The target is a DUF1850 domain-containing protein from Alphaproteobacteria. Its site combines tryptophan-rich strands with neighboring loops, and the binder is a 120-residue nanobody.

Target sequence: MSGLCAVTAAGLLLLAPDTGFHLAWTHSVEKIEWREDWRIDAGQLILEQASVAGSGAGMDPSPEARREGDRWVWRPERKLERLVLALSGYTTDWKLCSESTGCRPLRQMASGDTITLASCD

Starting nanobody: EVQLVESGGGLVKPGGSLRLSCAASGFTIDDYTTAWFRQAPGKEREFVSAIPYDGMLFGADSVKGRFTISRDNAKNSLYLQMNSLRAEDTAVYYCAAGRQHGPFTDYDYWGQGTLVTVSS

The two are predicted to dock like this:
Amino acid sequence: MSGLCAVTAAGLLLLAPDTGFHLAWTHSVEKIEWREDWRIDAGQLILEQASVAGSGAGMDPSPEARREGDRWVWRPERKLERLVLALSGYTTDWKLCSESTGCRPLRQMASGDTITLASCD
Amino acid sequence: EVQLVESGGGLVKPGGSLRLSCAASGFTIDDYTTAWFRQAPGKEREFVSAIPYDGMLFGADSVKGRFTISRDNAKNSLYLQMNSLRAEDTAVYYCAAGRQHGPFTDYDYWGQGTLVTVSS
């Protein structure tokens, strides 16, 4: 069964049945939004695109990033079996968004300072 | 335990080059956002350059075109190639790492620093 799961002590917990999802957070002070567009393929999480809105006070990305509207966009093409996200700190307030589920804070789905994401199988 | 150890600092003349290294232990470097910061005497610590978790390079305007950050995952190390050095680049340079996915300010781990002095 395809879908995005959390890896917990009790086993896999379904977070979204979709094979495409995005993760986003906004820096609470600087109002900078970081966004990652992911998909699931063959048991792996694939980071297809990353983007950032807001100019982070002289922290410009390298020239391979493209300007699209108010965002800088690039394509990392990173593949992982498991993705560990920090849920503590000002820049780690993650939201998980998919077509079927809409957007929800990841903190509501975790009991600690991290959450581990993986394909459901 | 997580450790970051910088090396490669020293005295260099204006226009010269220097390569800084940062050896990481206790974690896999490409699972983290890694960055260089610097602190000149009497000034606040300032951002120099970063490689976020996803590998996109970020850099401060003041070093653009002169400094290049890189990462060697096989050696678990971060580097800063510093070219066309100027007197205002004189500072203690710090390696830092955090689990955030961008170059922003929540770095959990810091090295002890390596001194770079640019003078005639």

Every structure and effect described here comes from a model's prediction of the interface, not from measurement. Residues are numbered sequentially along each chain, without an antibody scheme.

At the start, the binder's CDR2 lies along the target's Met59 to Ala65 loop and against target Trp74, while CDR3 reaches target Trp25, Trp34, Glu36 and Trp94. In CDR1, binder Asp30 and Asp31 form salt bridges with target Arg78. Each design is made from the baseline, the best design so far, and compared with it.

R99Y/G102L, both in CDR3, is disfavored by the calculation. In the baseline, binder Arg99 only grazes target Val84 and Ala86, and binder Gly102 just reaches target Trp34. The mutations remove a charge and add bulk to a flexible loop position, but the design has no reliable pose to show which matters.

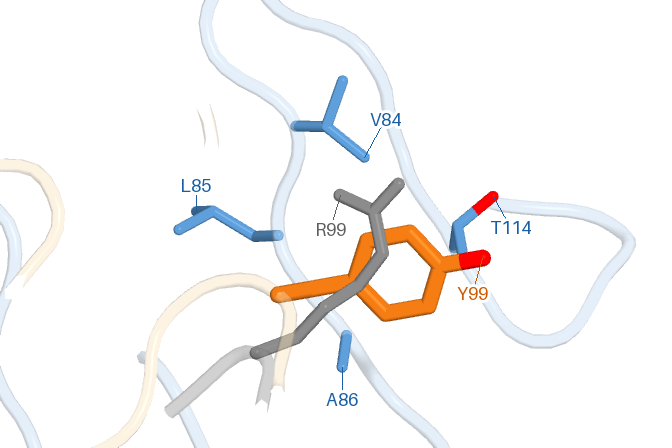
R99Y is shown near target Val84, Leu85, Ala86 and Thr114, with the old side chain gray, the new one orange and target residues blue. Dashes in these pictures mark polar contacts in a single prediction; the text follows the consensus of the predictions, so the two can differ.

The calculation disfavors F58P/G102A. Binder Phe58, in CDR2, rests against target Trp34, Asp60, Pro61 and Trp74 in the baseline. Proline removes that aromatic ring and constrains the backbone, a plausible cost, although the variant's placement is uncertain and the alanine in CDR3 may contribute.

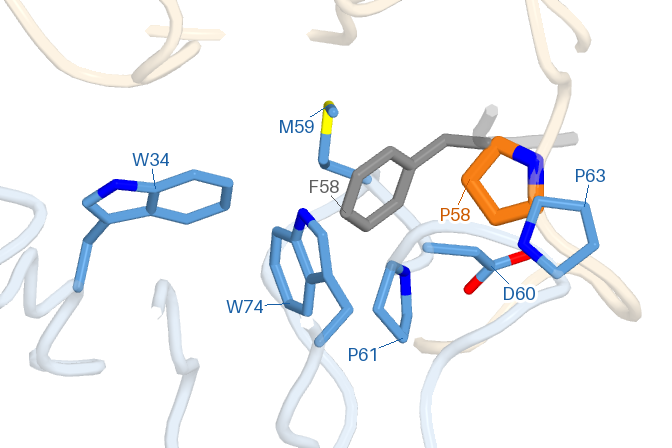
F58P is shown with target Trp34, Met59, Asp60, Pro61 and Trp74.

M56A/L57I, in CDR2, is also disfavored. Binder Met56 lies across target Pro61, Ser62, Glu64, Ala65 and Trp74, while binder Leu57 makes a backbone-to-backbone hydrogen bond with target Ser62. Alanine is probably too short to cover the methionine's surface, but the new contacts cannot be read with confidence.

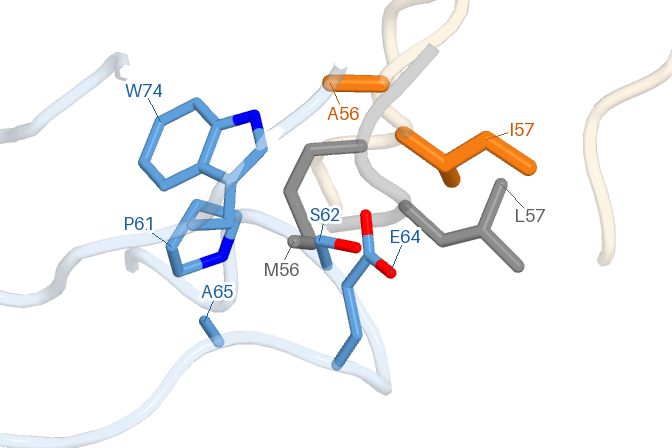
M56A/L57I appears beside target Pro61, Ser62, Glu64, Ala65 and Trp74.

P52V is favored by the calculation and becomes the baseline. The proline at this CDR2 position hardly meets target Trp34, whereas valine packs against it. Binder Asp54 also gains contact with target Leu47, and binder Phe104 with target Val52. A small branched hydrophobe seems to suit the indole, and releasing the proline's constraint may help the loops settle.

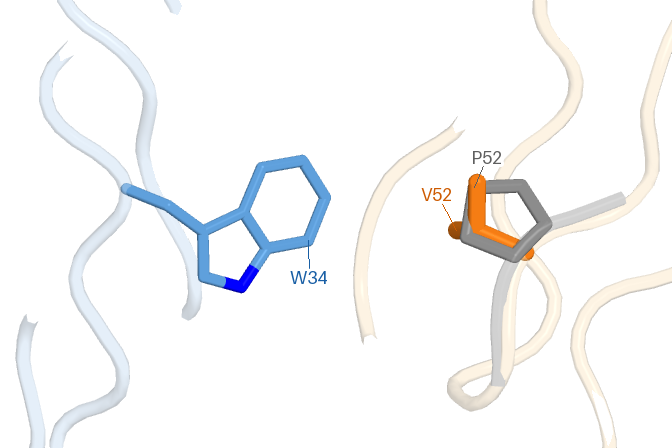
P52V is shown next to target Trp34.

With Y53F/H101L, the design is disfavored. Binder Tyr53, in CDR2, packs against target Arg78 and Leu83 and hydrogen bonds to that arginine through its backbone. Binder His101, in CDR3, contacts target Trp34 and Trp94 and hydrogen bonds to target Glu36. Both mutations remove polar groups, and leucine cannot supply the glutamate's hydrogen bond. That is a possible cause, though no dependable pose confirms it.

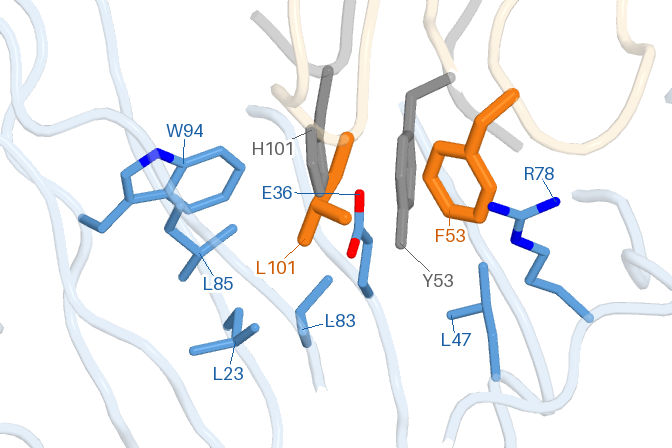
Y53F/H101L is drawn among target Glu36, Arg78, Leu83, Leu85 and Trp94.

M56F on its own is strongly disfavored. The baseline methionine in CDR2 fits against target Pro61, Glu64, Ala65 and Trp74, and with phenylalanine the binder is no longer placed confidently. Both residues are hydrophobic, so the likely difficulty is shape: a rigid ring cannot follow the surface as a flexible chain does.

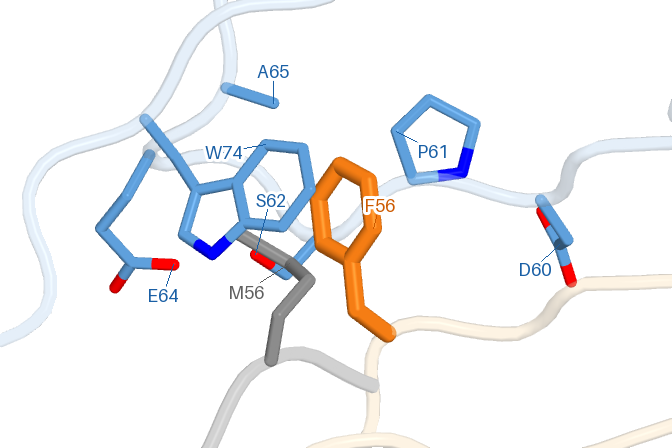
M56F is shown with target Pro61, Ser62, Glu64, Ala65 and Trp74.

The calculation strongly favors L57I/T105G, and both mutations join P52V in the baseline. In CDR2, binder Ile57 keeps the leucine's backbone hydrogen bond to target Ser62. In CDR3, binder Thr105 packs against target Thr91, which the new glycine only brushes. These contacts do not explain so large a gain. Isoleucine may steady an extended backbone, or glycine may let CDR3 relax, but neither is tested alone.

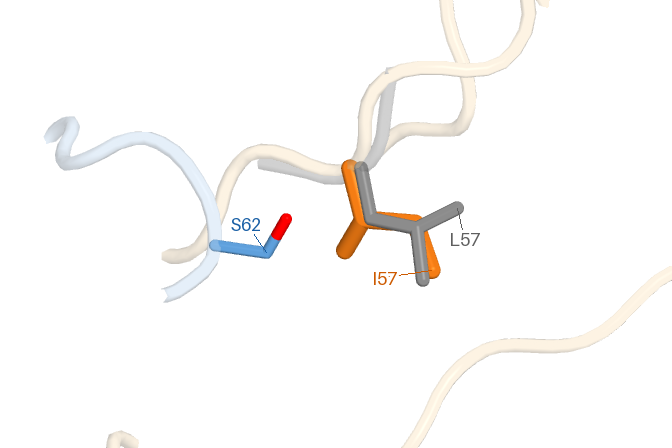
L57I is shown beside target Ser62.

H101V is strongly disfavored. Valine in CDR3 still touches target Trp34, Glu36 and Trp94, but the histidine's hydrogen bond to Glu36 is gone, and binder Asp54 stops packing against target Trp74. The result suggests that hydrophobic contact alone is insufficient here, because a carboxylate covered by the binder needs a polar partner.

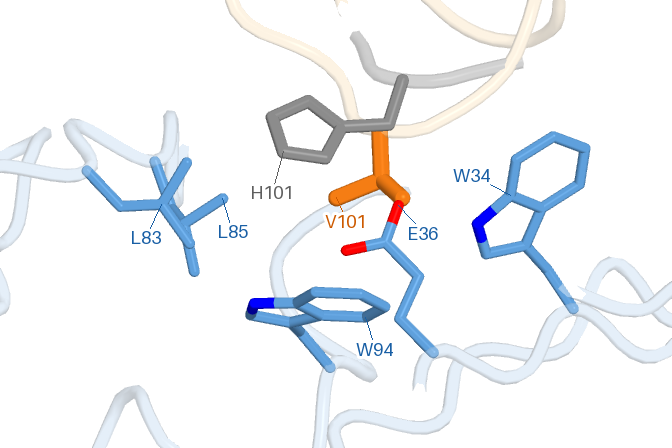
H101V appears with target Trp34, Glu36, Leu83, Leu85 and Trp94.

D31Y/F104L is heavily disfavored by the calculation. Tyrosine in CDR1 cannot reproduce the salt bridge between binder Asp31 and target Arg78. In CDR3, leucine replaces a ring that lies against target Trp25, Ile32 and Met59. Either loss could matter, and the predicted complex is too uncertain to tell them apart.

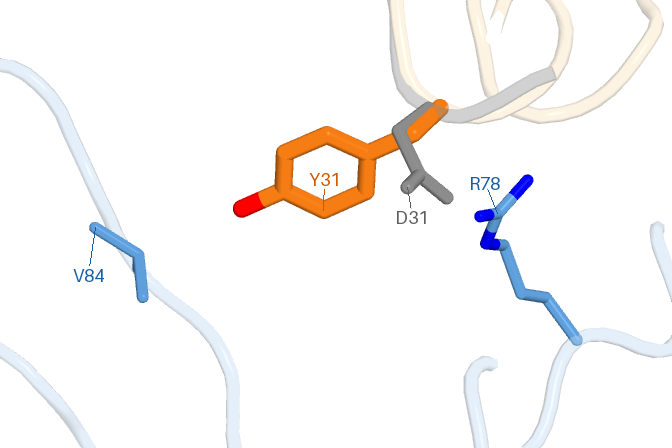
D31Y, with the variant laid onto the earlier design's pose, is shown near target Arg78 and Val84.

The calculation strongly disfavors M56L. Leucine retains contact with target Pro61, Glu64, Ala65 and Trp74 but loses target Ser62. Elsewhere in CDR2, binder Tyr53 gives up its backbone hydrogen bond to target Arg78 and its packing against target Leu83. Branching may shift the loop, which would explain how a conservative mutation has effects beyond its own neighbors.

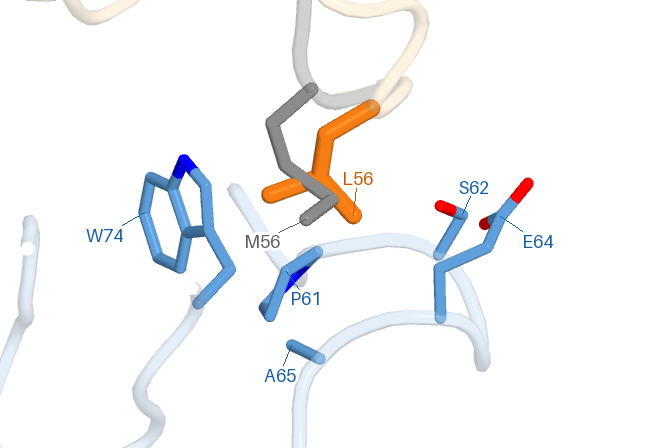
M56L is drawn against target Pro61, Ser62, Glu64, Ala65 and Trp74.

F104I, in CDR3, is disfavored. Isoleucine keeps the phenylalanine's contacts with target Ile32 and Met59 but does not reach target Trp25. The cost may come from losing contact with that tryptophan while nothing else in the loop makes up for it.

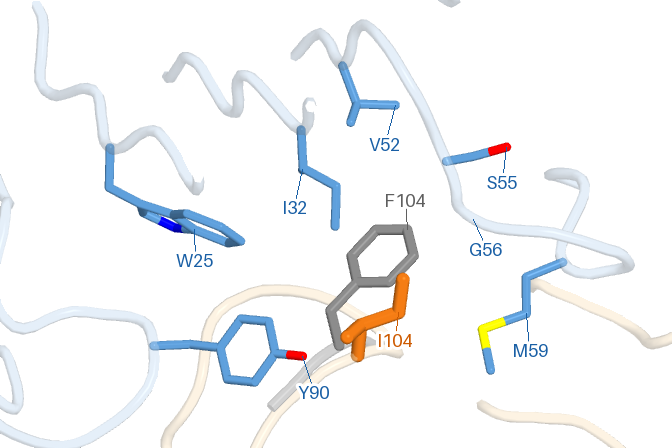
F104I is shown among target Trp25, Ile32, Val52, Met59 and Tyr90.

D30E is about neutral in the calculation and is not carried forward. Binder Asp30, in CDR1, makes a backbone hydrogen bond to target Arg78, while the longer glutamate keeps the charge but scarcely contacts the arginine. This particular hydrogen bond appears to contribute little.

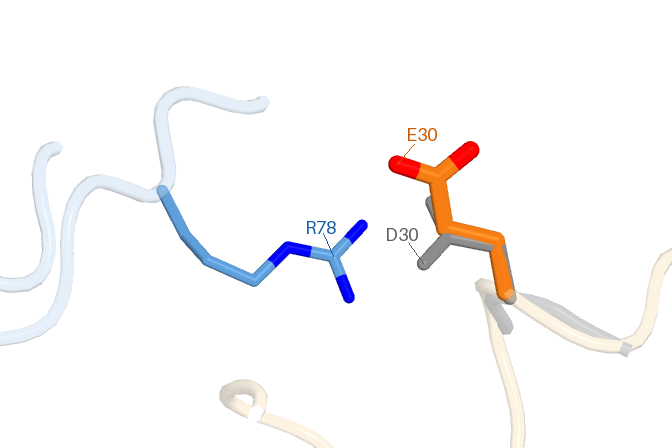
D30E is shown beside target Arg78.

G102R/P104 substitution, written in full as G102R/F104P, is favored, and both CDR3 mutations enter the baseline. Binder Gly102 only skims target Trp34, whereas the arginine packs against target Trp25. At binder position 104, proline keeps target Met59 and exchanges Trp25 and Ile32 for Trp34. Binder Val52 packs against target Trp34 once more, and binder Tyr53 gains hydrogen bonds to target Trp34 and Glu36. In return, Tyr53 leaves target Leu83, and binder Asp54 no longer packs against target Leu47 or Trp74. Arginine's long chain and flat cationic end suit an indole, so it may take over Trp25 while proline shapes the loop. The gain belongs to the pair, since neither mutation is isolated.

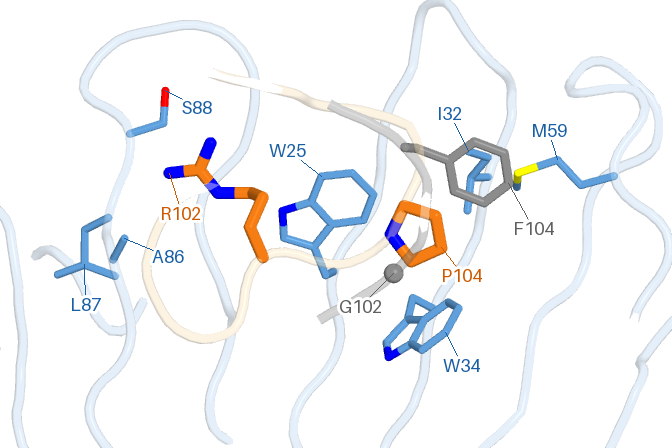
G102R/F104P appears with target Trp25, Ile32, Trp34 and Met59.

F58V/H101R is strongly disfavored. In the baseline, binder Phe58 of CDR2 nests among target Trp34, Val52, Met59, Asp60, Pro61 and Trp74. Binder His101 of CDR3 lies against target Leu83 and Leu85, hydrogen bonds to target Glu36 and makes a backbone hydrogen bond to target Trp94. Valine may underfill the first site and arginine may crowd the second, but no trustworthy pose is available to check either idea.

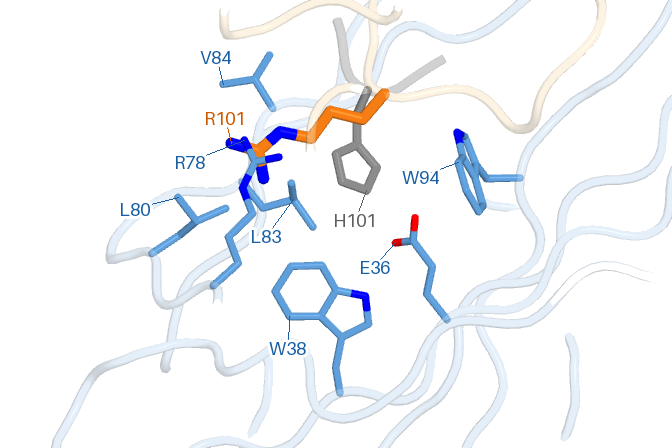
H101R, with the variant superimposed on the earlier design's pose, is shown near target Glu36, Trp38, Leu83 and Trp94.

For M56I/Q100R, the calculation is strongly unfavorable. Binder Met56, in CDR2, now contacts target Glu64, Ala65 and Trp74. Binder Gln100, in CDR3, rests on target Val84 and pairs its backbone with that of target Ala86. The variant's arrangement is unresolved. A poor fit for branched isoleucine would agree with M56L, though the arginine may add its own cost.

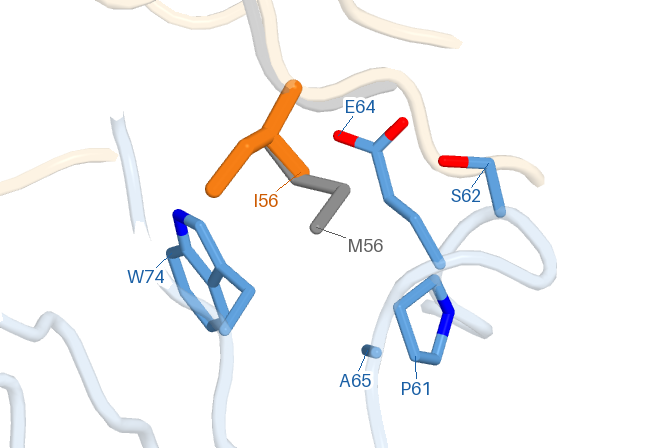
M56I, with the variant laid onto the earlier design's pose, is drawn with target Pro61, Ser62, Glu64, Ala65 and Trp74.

P103F is disfavored by a wide margin. Binder Pro103, in CDR3, sits among target Trp25, Trp34 and Trp94, and the phenylalanine design cannot be positioned reliably. Proline stacks well on aromatic faces while restricting the backbone, so a larger ring probably sacrifices both the compact fit and the loop's shape.

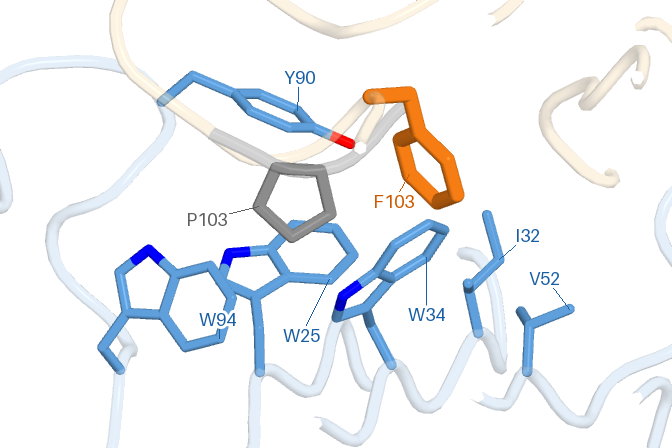
P103F is shown among target Trp25, Ile32, Trp34 and Trp94.

The calculation strongly disfavors M56F/P104F. The mutations replace the CDR2 methionine that meets target Glu64, Ala65 and Trp74, and the CDR3 proline that meets target Trp34 and Met59. No clear pose emerges. M56F is costly alone in an earlier baseline and may be so again, while restoring binder Phe104 could also disturb a loop that now carries Arg102.

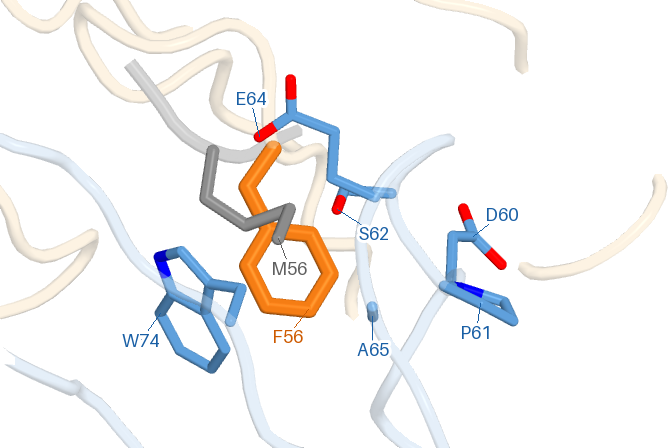
M56F appears beside target Asp60, Pro61, Ser62, Glu64, Ala65 and Trp74.

The best design overall is P52V/L57I/G102R/F104P/T105G. It is strongly favored over the starting nanobody, and its interface is predicted with confidence.

Final nanobody: EVQLVESGGGLVKPGGSLRLSCAASGFTIDDYTTAWFRQAPGKEREFVSAIVYDGMIFGADSVKGRFTISRDNAKNSLYLQMNSLRAEDTAVYYCAAGRQHRPPGDYDYWGQGTLVTVSS

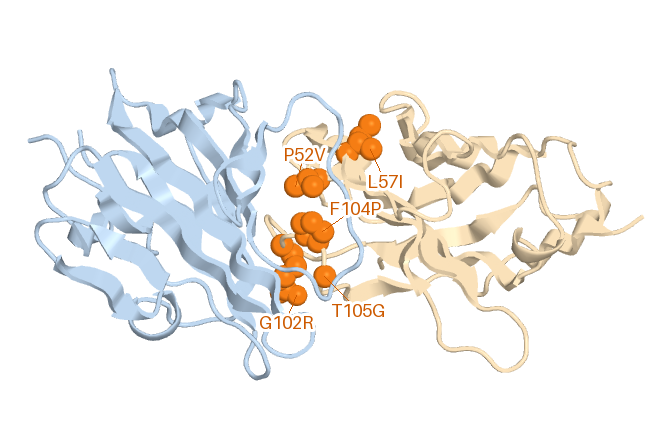
The whole final complex is shown with the target pale blue, the binder pale orange and the side chains that differ from the start as orange spheres.

The predictions favor a binder that covers this target's tryptophans with CDR2 and CDR3 while satisfying the polar groups beside them. In CDR2, the backbones of binder Ile57 and Gly59 pair with target Ser62 and Asp60. Around that pairing, the favored binder side chains are a small hydrophobe at 52 against target Trp34, an aromatic ring at 58 between target Trp34 and Trp74, and a flexible, unbranched methionine at 56. Target Glu36 is best met by hydrogen bonding partners, here binder His101 and Tyr53, with the more direct evidence for the histidine.

In CDR3, the predictions favor a compact proline at binder position 103 among the tryptophans, flanked by Arg102 on target Trp25 and Pro104 on target Trp34 and Met59. Those flanking residues are supported as a pair, as are binder Ile57 and Gly105. The final model also has a backbone hydrogen bond from Gly105 to target His27, backbone pairing between binder Gln100 and target Ala86, and a salt bridge from binder Arg99 to target Asp113. Binder position 30 accepts either acidic residue.

For predicted binding, the clearest things to avoid in the binder are a branched or aromatic residue at 56, a nonpolar replacement for His101, a bulky ring at 103, and a change at 104 that gives up target Trp25 without another residue taking its place.